Designing a nanobody against a bacterial four-helix bundle

The target is a bacterial four-helix bundle protein. The site lies across its helices and is rich in acidic side chains.

Target sequence: MKDFRKLNVWQKAHELALEVYGATASFPRDEIYGLTSQIRRACVSIPANIAEGCGGQGDAEFGRFLQIAMGSASELEYHLILARELGFLKEEDSASLNKQVTEVKRMITVLIQRVKRLAVGSQPSTLRSQRSAVAESR

Starting nanobody: QVQLVESGGGLVRTGGSLRLSCAASGSLNQKYKMKWYRQAPGLQREWIATILLVSDPTYASSVEGRFTGSRENEETVYLYLNNLEPEDTAVYYCEVVVYGTGESYWGQGTQVTVSS

Co-folded model of the target and the binder:
């Protein structure tokens, strides 16, 4: 098992979630069960899925949870576009949150590709070489 | 109970550079980010940089490429002002914003004057 707290991507995703909670605190009250709820669910899902993948069984399971986290990051990115265009986000919050979600997506992509290369190595096929070494990538 | 001290302001010629610092004193129970603002005479306060605890800083477009923020440690951040122009003349403020609660604390500001 991996300690998710030591992963840079988890640390940045956690910070992003805190930032989203702060930025959405001033959203209109009519949005409590609308955009505010949806954006907060999406941002929390990113670090939560990274953490769940760290508690699971090997590289394939980690990769599956990373893909779920990537989907949530893309959903968050859309929510940030919508919140900005509705005038709910201050310019500085929009700039900071967009930069943060972009970096988190980049890091997840790198980890997914790394896990995919190791998983191919464990298949019974002609060009594969190997076993998992992903447990050491943090 | 958080106290902020900005420093490093002064008079500098066009094209010059300064380093501003913001130091938060006292332990906070919670993590926080630090932001830089400036206010020129007769104008509204302008956000210029956000320095996060983990993620990279962000900048207003008016200063991107010329100003660089960095974190020395949990309590101290810097703002490097490069290629200064007279239009950068302002009082520069630091704000601490506590994660979660959104509580904010402001410094008193440090004057930057850019002469031609």
């Amino acid at each position: 098992m991996k300690d998710f707290r030591k992963l840079n991507v988890w640390q940045k995703a956690h910070e992003l979630a805190l930032e989203v909670y702060g930025a959405t605190a001033s959203f209109p009250r009519d949005e409590i069960y609308g955009l505010t709820s949806q954006i907060r669910r999406a941002c929390v899902s990113i670090p939560a899925n990274i953490a769940e993948g760290c508690g699971g069984q090997g590289d394939a399971e980690f990769g599956r949870f990373l893909q779920i986290a990537m989907g949530s990051a893309s959903e968050l990115e859309y929510h940030l576009i919508l919140a900005r265009e509705l005038g709910f986000l201050k310019e500085e919050d929009s700039a900071s949150l967009n930069k943060q979600v972009t970096e988190v997506k980049r890091m997840i992509t790198v980890l997914i590709q790394r896990v995919k290369r190791l998983a191919v190595g464990s298949q019974p096929s002609t060009l594969r070489s190997q076993r998992s070494a992903v447990a050491e990538s943090r | 109970q958080v106290q902020l001290v900005e420093s490093g302001g002064g008079l500098v010629r066009t094209g010059g550079s300064l380093r501003l610092s913001c130091a938060a004193s006292g332990s906070l129970n919670q993590k926080y980010k630090m932001k830089w603002y400036r206010q020129a005479p007769g104008l509204q306060r302008e956000w210029i940089a956000t320095i996060l605890l983990v993620s990279d800083p962000t900048y207003a477009s008016s200063v991107e490429g010329r100003f660089t923020g960095s974190r020395e440690n949990e309590e101290t951040v810097y703002l490097y002002l490069n290629n200064l122009e007279p239009e950068d003349t302002a009082v520069y403020y630091c704000e601490v914003v506590v994660y979660g609660t959104g509580e904010s604390y402001w410094g008193q500001g440090t004057q930057v004057t850019v002469s031609s």

The structures are computed, and every effect on binding is a judgment drawn from a model's assessment of the interface rather than from measurement. Numbering is sequential along each chain, with no antibody scheme. Mutations are always in the binder, and each candidate is built from and compared with the incumbent, the best design so far.

1. Problem: What follows from changing lysine 33 to histidine, proline 57 to glycine and tyrosine 99 to arginine? Lys33 forms a salt bridge with target Glu19, the Pro57 backbone hydrogen-bonds to target Lys99, and Tyr99 lies against target Glu15, Leu18 and Glu19, hydrogen-bonding to Glu15. Solution: The set is predicted to weaken binding greatly. No reliable pose emerges, and no single mutation can be blamed.

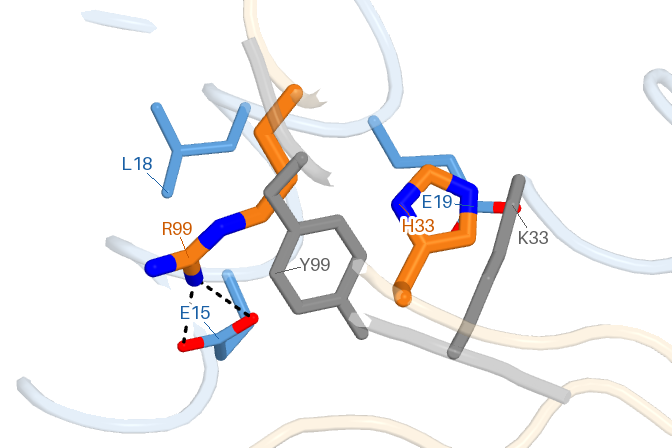
Tyrosine 99 to arginine and lysine 33 to histidine, with old side chains gray, new ones orange, and target Glu15, Leu18 and Glu19 blue. These views use one predicted model apiece and draw its polar contacts as dashes; a bond that most other predictions lack is treated as absent in the text.

2. Problem: Binder Leu52, in CDR2, rests against target Glu19 and Gln100. What does leucine 52 to glutamine do? Solution: This mutation alone is predicted to be very harmful, leaving the binder without a dependable placement. Leucine probably supplies a nonpolar fit against the carbon stems of these polar residues that glutamine cannot match.

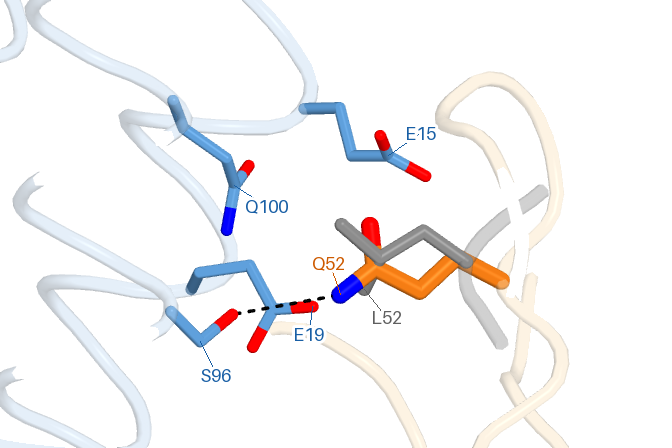
Leucine 52 to glutamine, near target Glu19 and Gln100.

3. Problem: How do leucine 52 to histidine, valine 54 to tyrosine and valine 97 to threonine fare? Leu52 meets target Glu19 and Gln100, Val54 meets target Gln11, Lys12 and Glu15, and Val97 has no lasting contact. Solution: The candidate is predicted to weaken binding. His52 touches target Glu15 and hydrogen-bonds to Glu19 and Ser96, while Tyr54 loses target Lys12. The new bonds may not repay the lost packing.

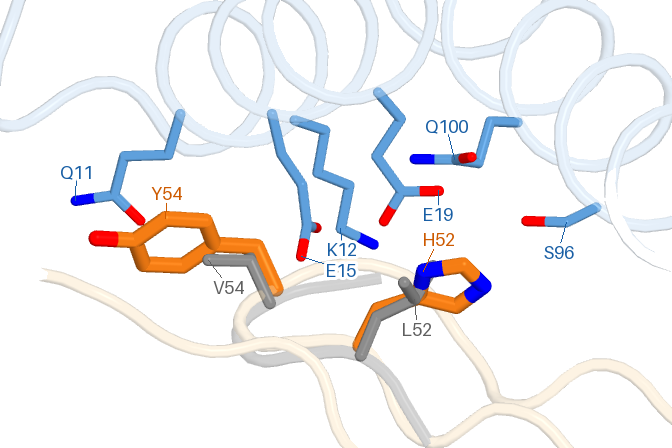
Valine 54 to tyrosine and leucine 52 to histidine, near target Lys12, Glu15, Glu19 and Ser96.

4. Problem: Binder Lys35 pairs with target Glu92 but sits near the like charge of target Lys90, and binder Tyr99 covers target Glu15, Leu18 and Glu19. What about lysine 35 to phenylalanine with tyrosine 99 to tryptophan? Solution: The pair is predicted to be severely harmful. No credible complex forms in the model, perhaps because a salt bridge goes while bulk is added.

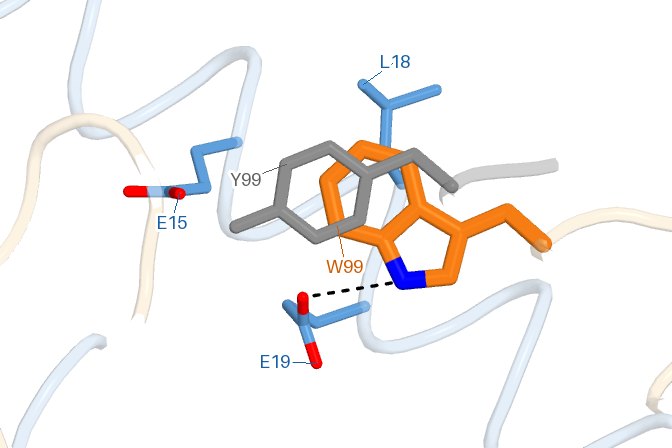
Tyrosine 99 to tryptophan, beside target Glu15, Leu18 and Glu19.

5. Problem: Binder Leu52 and Tyr99 both press on target Glu19. What comes of leucine 52 to isoleucine with tyrosine 99 to histidine? Solution: Binding is predicted to weaken sharply, and the pose is uncertain. Isoleucine stays nonpolar but branches earlier, so shape may matter, although the smaller ring at 99 could equally be responsible.

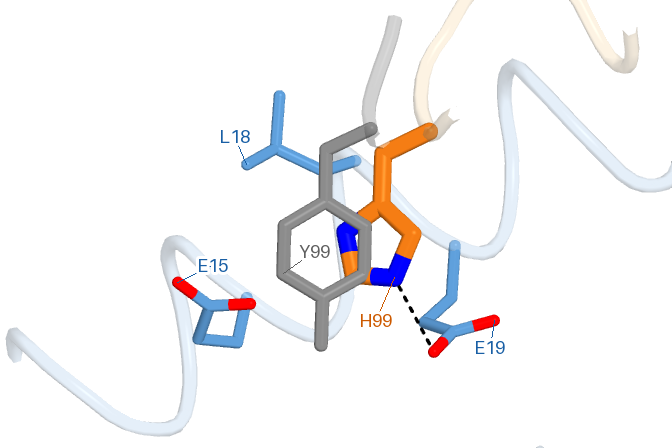
Tyrosine 99 to histidine, beside target Glu15, Leu18 and Glu19.

6. Problem: What happens with leucine 52 to glycine and valine 98 to leucine? Leu52 contacts target Glu19 and Gln100, whereas Val98 has no consistent partner. Solution: These mutations are predicted to be very harmful. The binder finds no clear position, plausibly because glycine removes the packing side chain and loosens CDR2.

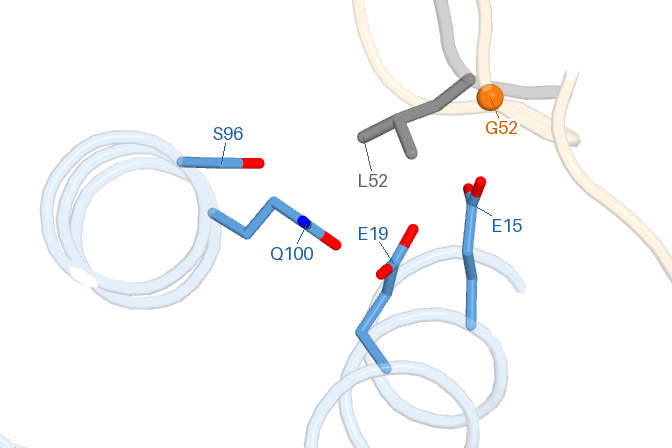
Leucine 52 to glycine, near target Glu19 and Gln100.

7. Problem: Binder Lys33 and Leu52 share target Glu19, and binder Asp56 grazes target Lys99. How do lysine 33 to arginine, leucine 52 to serine and aspartate 56 to glycine perform? Solution: Together they are predicted to weaken binding greatly. There is no trustworthy pose to inspect, but the result fits the pattern of earlier Leu52 replacements.

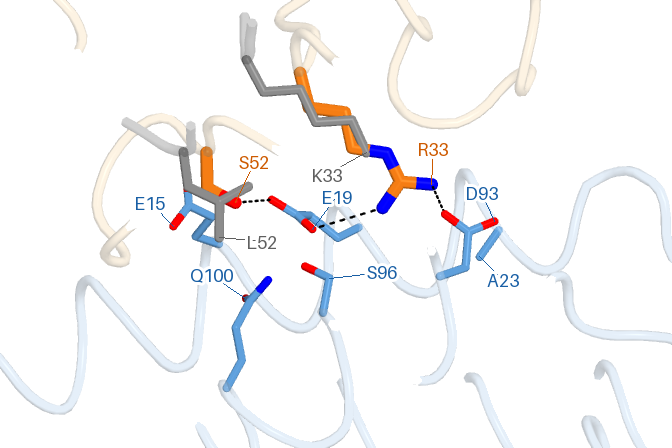
Leucine 52 to serine and lysine 33 to arginine, near target Glu19, Asp93 and Gln100.

8. Problem: What about aspartate 56 to serine with tyrosine 99 to arginine? Asp56 only brushes target Lys99, while Tyr99 lies along target Glu15, Leu18 and Glu19. Solution: The pair is predicted to be harmless, with about the same result, so the incumbent stays. Ser56 hydrogen-bonds to target Glu103, and Arg99 forms salt bridges with target Glu15 and Glu19. These exposed interactions may merely offset the lost ring packing.

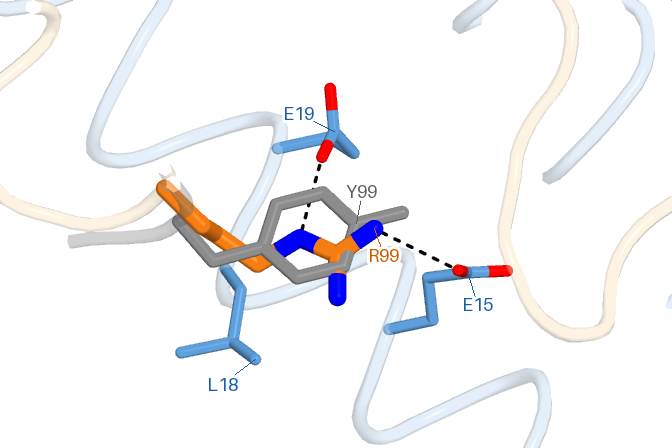
Tyrosine 99 to arginine, beside target Glu15, Leu18 and Glu19.

9. Problem: Binder Val54 sits against target Gln11, Lys12 and Glu15, with a backbone hydrogen bond to Glu15. What does valine 54 to isoleucine do? Solution: It is predicted to strengthen binding and gives the new incumbent. Ile54 keeps those contacts, and its extra carbon probably fills the space better. Elsewhere, binder Gly100 gains a backbone bond to target Gly22, while binder Thr58 leaves target Lys99.

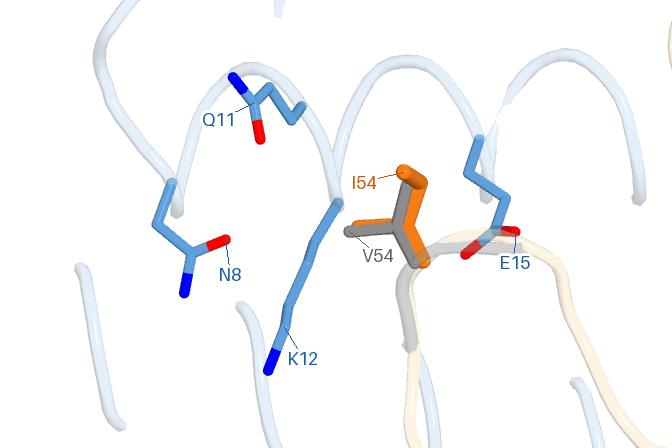
Valine 54 to isoleucine, near target Gln11, Lys12 and Glu15.

10. Problem: The backbones of binder Leu53, Pro57 and Gly100 bond to target Glu15, Lys99 and Gly22, respectively. What follows from leucine 53 to lysine, proline 57 to lysine and glycine 100 to asparagine? Solution: The combination is predicted to be very harmful. Both lysines keep the backbone bonds, but Asn100 disengages and binder Tyr99 trades target Glu15 for a bond to Glu19. Altered loop geometry may be the cost.

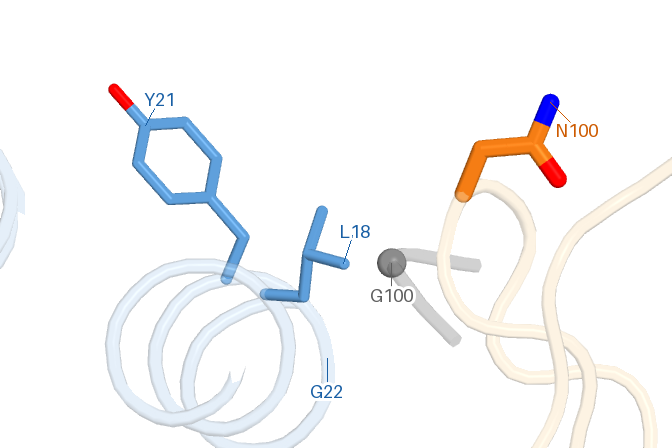
Glycine 100 to asparagine, near target Leu18, Tyr21 and Gly22.

11. Problem: How do aspartate 56 to threonine and tyrosine 99 to tryptophan fare? Asp56 skims target Lys99, and Tyr99 bonds to target Glu15 while covering Leu18 and Glu19. Solution: Binding is predicted to weaken greatly. Thr56 remains marginal, and Trp99 touches target Glu15 and Leu18 and bonds to Glu19. Binder Gly100 loses target Gly22, suggesting that the larger ring displaces CDR3.

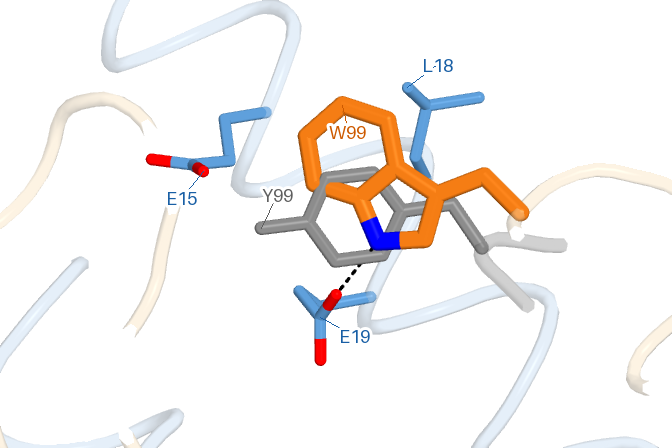
Tyrosine 99 to tryptophan, with target Glu15, Leu18 and Glu19.

12. Problem: Binder Leu53 and Ile54 make backbone bonds to target Glu15, and Ile54 also meets target Gln11 and Lys12. What about leucine 53 to glycine with isoleucine 54 to glutamate? Solution: This candidate is predicted to be severely harmful. Local contacts survive and Glu54 adds a backbone bond to target Lys12, but binder Thr58 and Tyr99 lose target Ala95 and Glu15, respectively. Repulsion between Glu54 and target Glu15, or a floppier loop, could explain it.

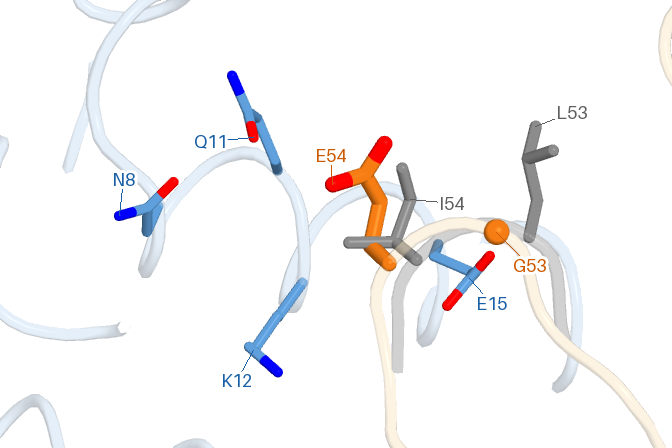
Isoleucine 54 to glutamate and leucine 53 to glycine, near target Gln11, Lys12 and Glu15.

13. Problem: What comes of leucine 53 to tyrosine with tyrosine 99 to serine? Leu53 holds target Glu15 through its backbone, and Tyr99 spans target Glu15, Leu18 and Glu19. Solution: The pair is predicted to be helpful, and both mutations enter the incumbent. Tyr53 keeps the backbone bond, while Ser99 touches target Leu18 and hydrogen-bonds to Glu19. These contacts do not readily explain the gain.

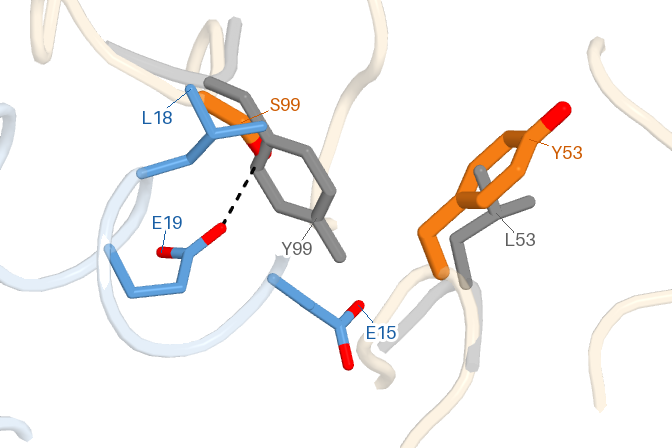
Tyrosine 99 to serine and leucine 53 to tyrosine, near target Glu15, Leu18 and Glu19.

14. Problem: Binder Lys33 now forms salt bridges with target Glu19 and Asp93, Ser99 meets target Leu18 and Glu19, and the Gly100 backbone bonds to target Leu18 and Gly22. What do lysine 33 to serine, serine 99 to tyrosine and glycine 100 to glutamine do? Solution: They are predicted to strengthen binding, and all are carried forward. Ser33 and Tyr99 hydrogen-bond to target Glu19, Tyr99 takes over the backbone bond to target Gly22, and Gln100 grazes target Ala25. Binder Trp47 and Thr50 gain packing against target Ala95 and Ser96, while binder Lys35 leaves target Glu92 and Lys90. A closer overall fit may outweigh the lost salt bridges.

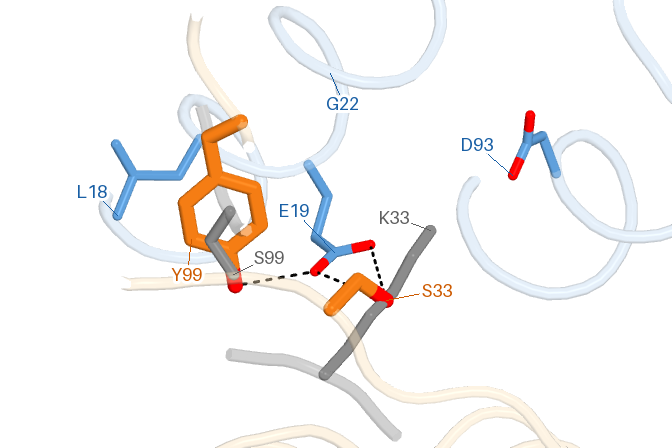
Serine 99 to tyrosine and lysine 33 to serine, near target Leu18, Glu19, Gly22 and Asp93.

15. Problem: Binder Thr58 rests on target Ala95, Ser96 and Lys99. What does threonine 58 to asparagine do? Solution: The mutation is predicted to be harmful. Asn58 and binder Trp47 both lose target Ala95, and binder Thr50 loses target Ser96. Threonine's methyl-bearing branch probably helps seat this patch.

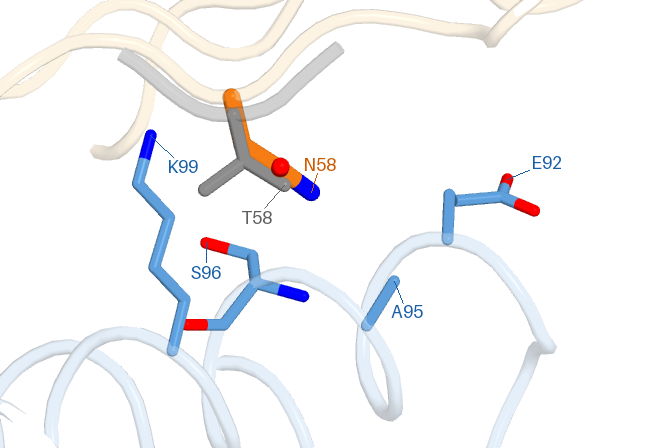
Threonine 58 to asparagine, near target Ala95, Ser96 and Lys99.

16. Problem: What happens with tyrosine 53 to aspartate, serine 55 to proline and aspartate 56 to glutamate? Tyr53 and Ser55 hydrogen-bond to target Glu15, and Asp56 scarcely reaches target Lys99. Solution: Binding is predicted to weaken sharply. The pose shifts: Asp53 disengages, Pro55 lies against target Gln11, Lys12 and Glu15, and the Glu56 backbone bonds to target Lys12. Proline lacks serine's hydroxyl and backbone NH, which likely helps dismantle the bonds around target Glu15.

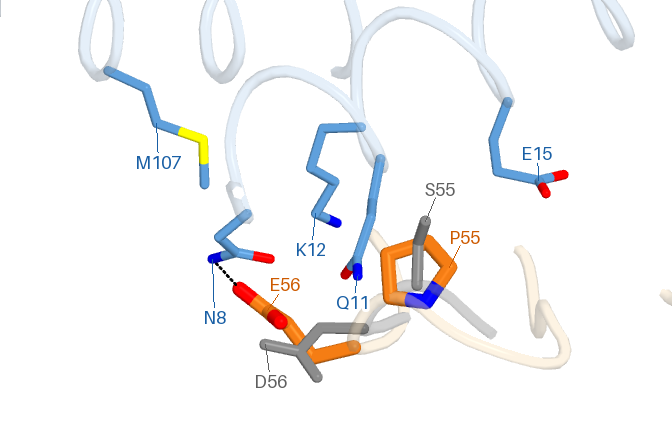
Serine 55 to proline and aspartate 56 to glutamate, near target Gln11, Lys12 and Glu15, with the old binder overlaid on the candidate's pose.

17. Problem: Binder Lys35 now pairs with target Asp93, Ile54 meets target Gln11, Lys12 and Glu15, and Thr101 brushes target Ala25. How do lysine 35 to methionine, isoleucine 54 to histidine and threonine 101 to leucine fare? Solution: The set is predicted to be very harmful, and no convincing pose results. The lost charge and the changed shape at 54 are both plausible causes.

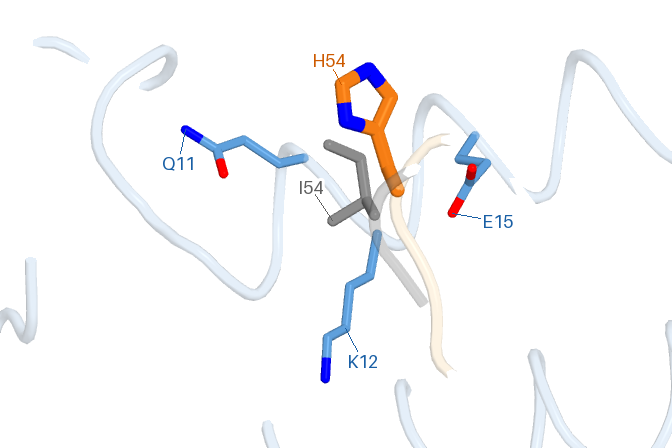
Isoleucine 54 to histidine, overlaid on the incumbent's pose near target Gln11, Lys12 and Glu15.

The best design is candidate 14, which has a confidently modelled interface and is predicted to bind far better than the start. It carries lysine 33 to serine, leucine 53 to tyrosine, valine 54 to isoleucine and glycine 100 to glutamine, with position 99 back at tyrosine.

Final nanobody: QVQLVESGGGLVRTGGSLRLSCAASGSLNQKYSMKWYRQAPGLQREWIATILYISDPTYASSVEGRFTGSRENEETVYLYLNNLEPEDTAVYYCEVVVYQTGESYWGQGTQVTVSS

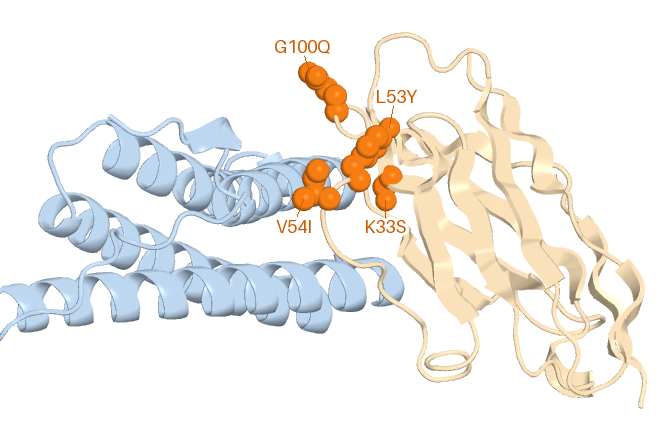
The final complex, with the target pale blue, the binder pale orange and side chains that differ from the start as orange spheres.

The predictions favor a binder whose CDR2 combines nonpolar packing with hydrogen bonds. Leu52 fits against target Glu19 and Gln100, and Ile54 against target Gln11, Lys12 and Glu15. The backbone of binder positions 53 to 55 and the Ser55 hydroxyl hold target Glu15. On the other helix, binder Thr58, Trp47 and Thr50 cover target Ala95 and Ser96, while binder Tyr37 and Lys35 engage target Glu92 and Asp93.

Around target Glu19, the favored design uses hydroxyl-bearing Ser33 and Tyr99, with the CDR3 backbone bonded to target Gly22. Binder position 99 also accepts serine or arginine in some combinations. The predictions argue against replacing Leu52 or putting asparagine at 58. Less certainly, since these come with other mutations, they disfavor tryptophan at 99, proline at 55, acids at 53 or 54, and a nonpolar residue at 35. Acidic as the site is, they favor close fit over added positive charge.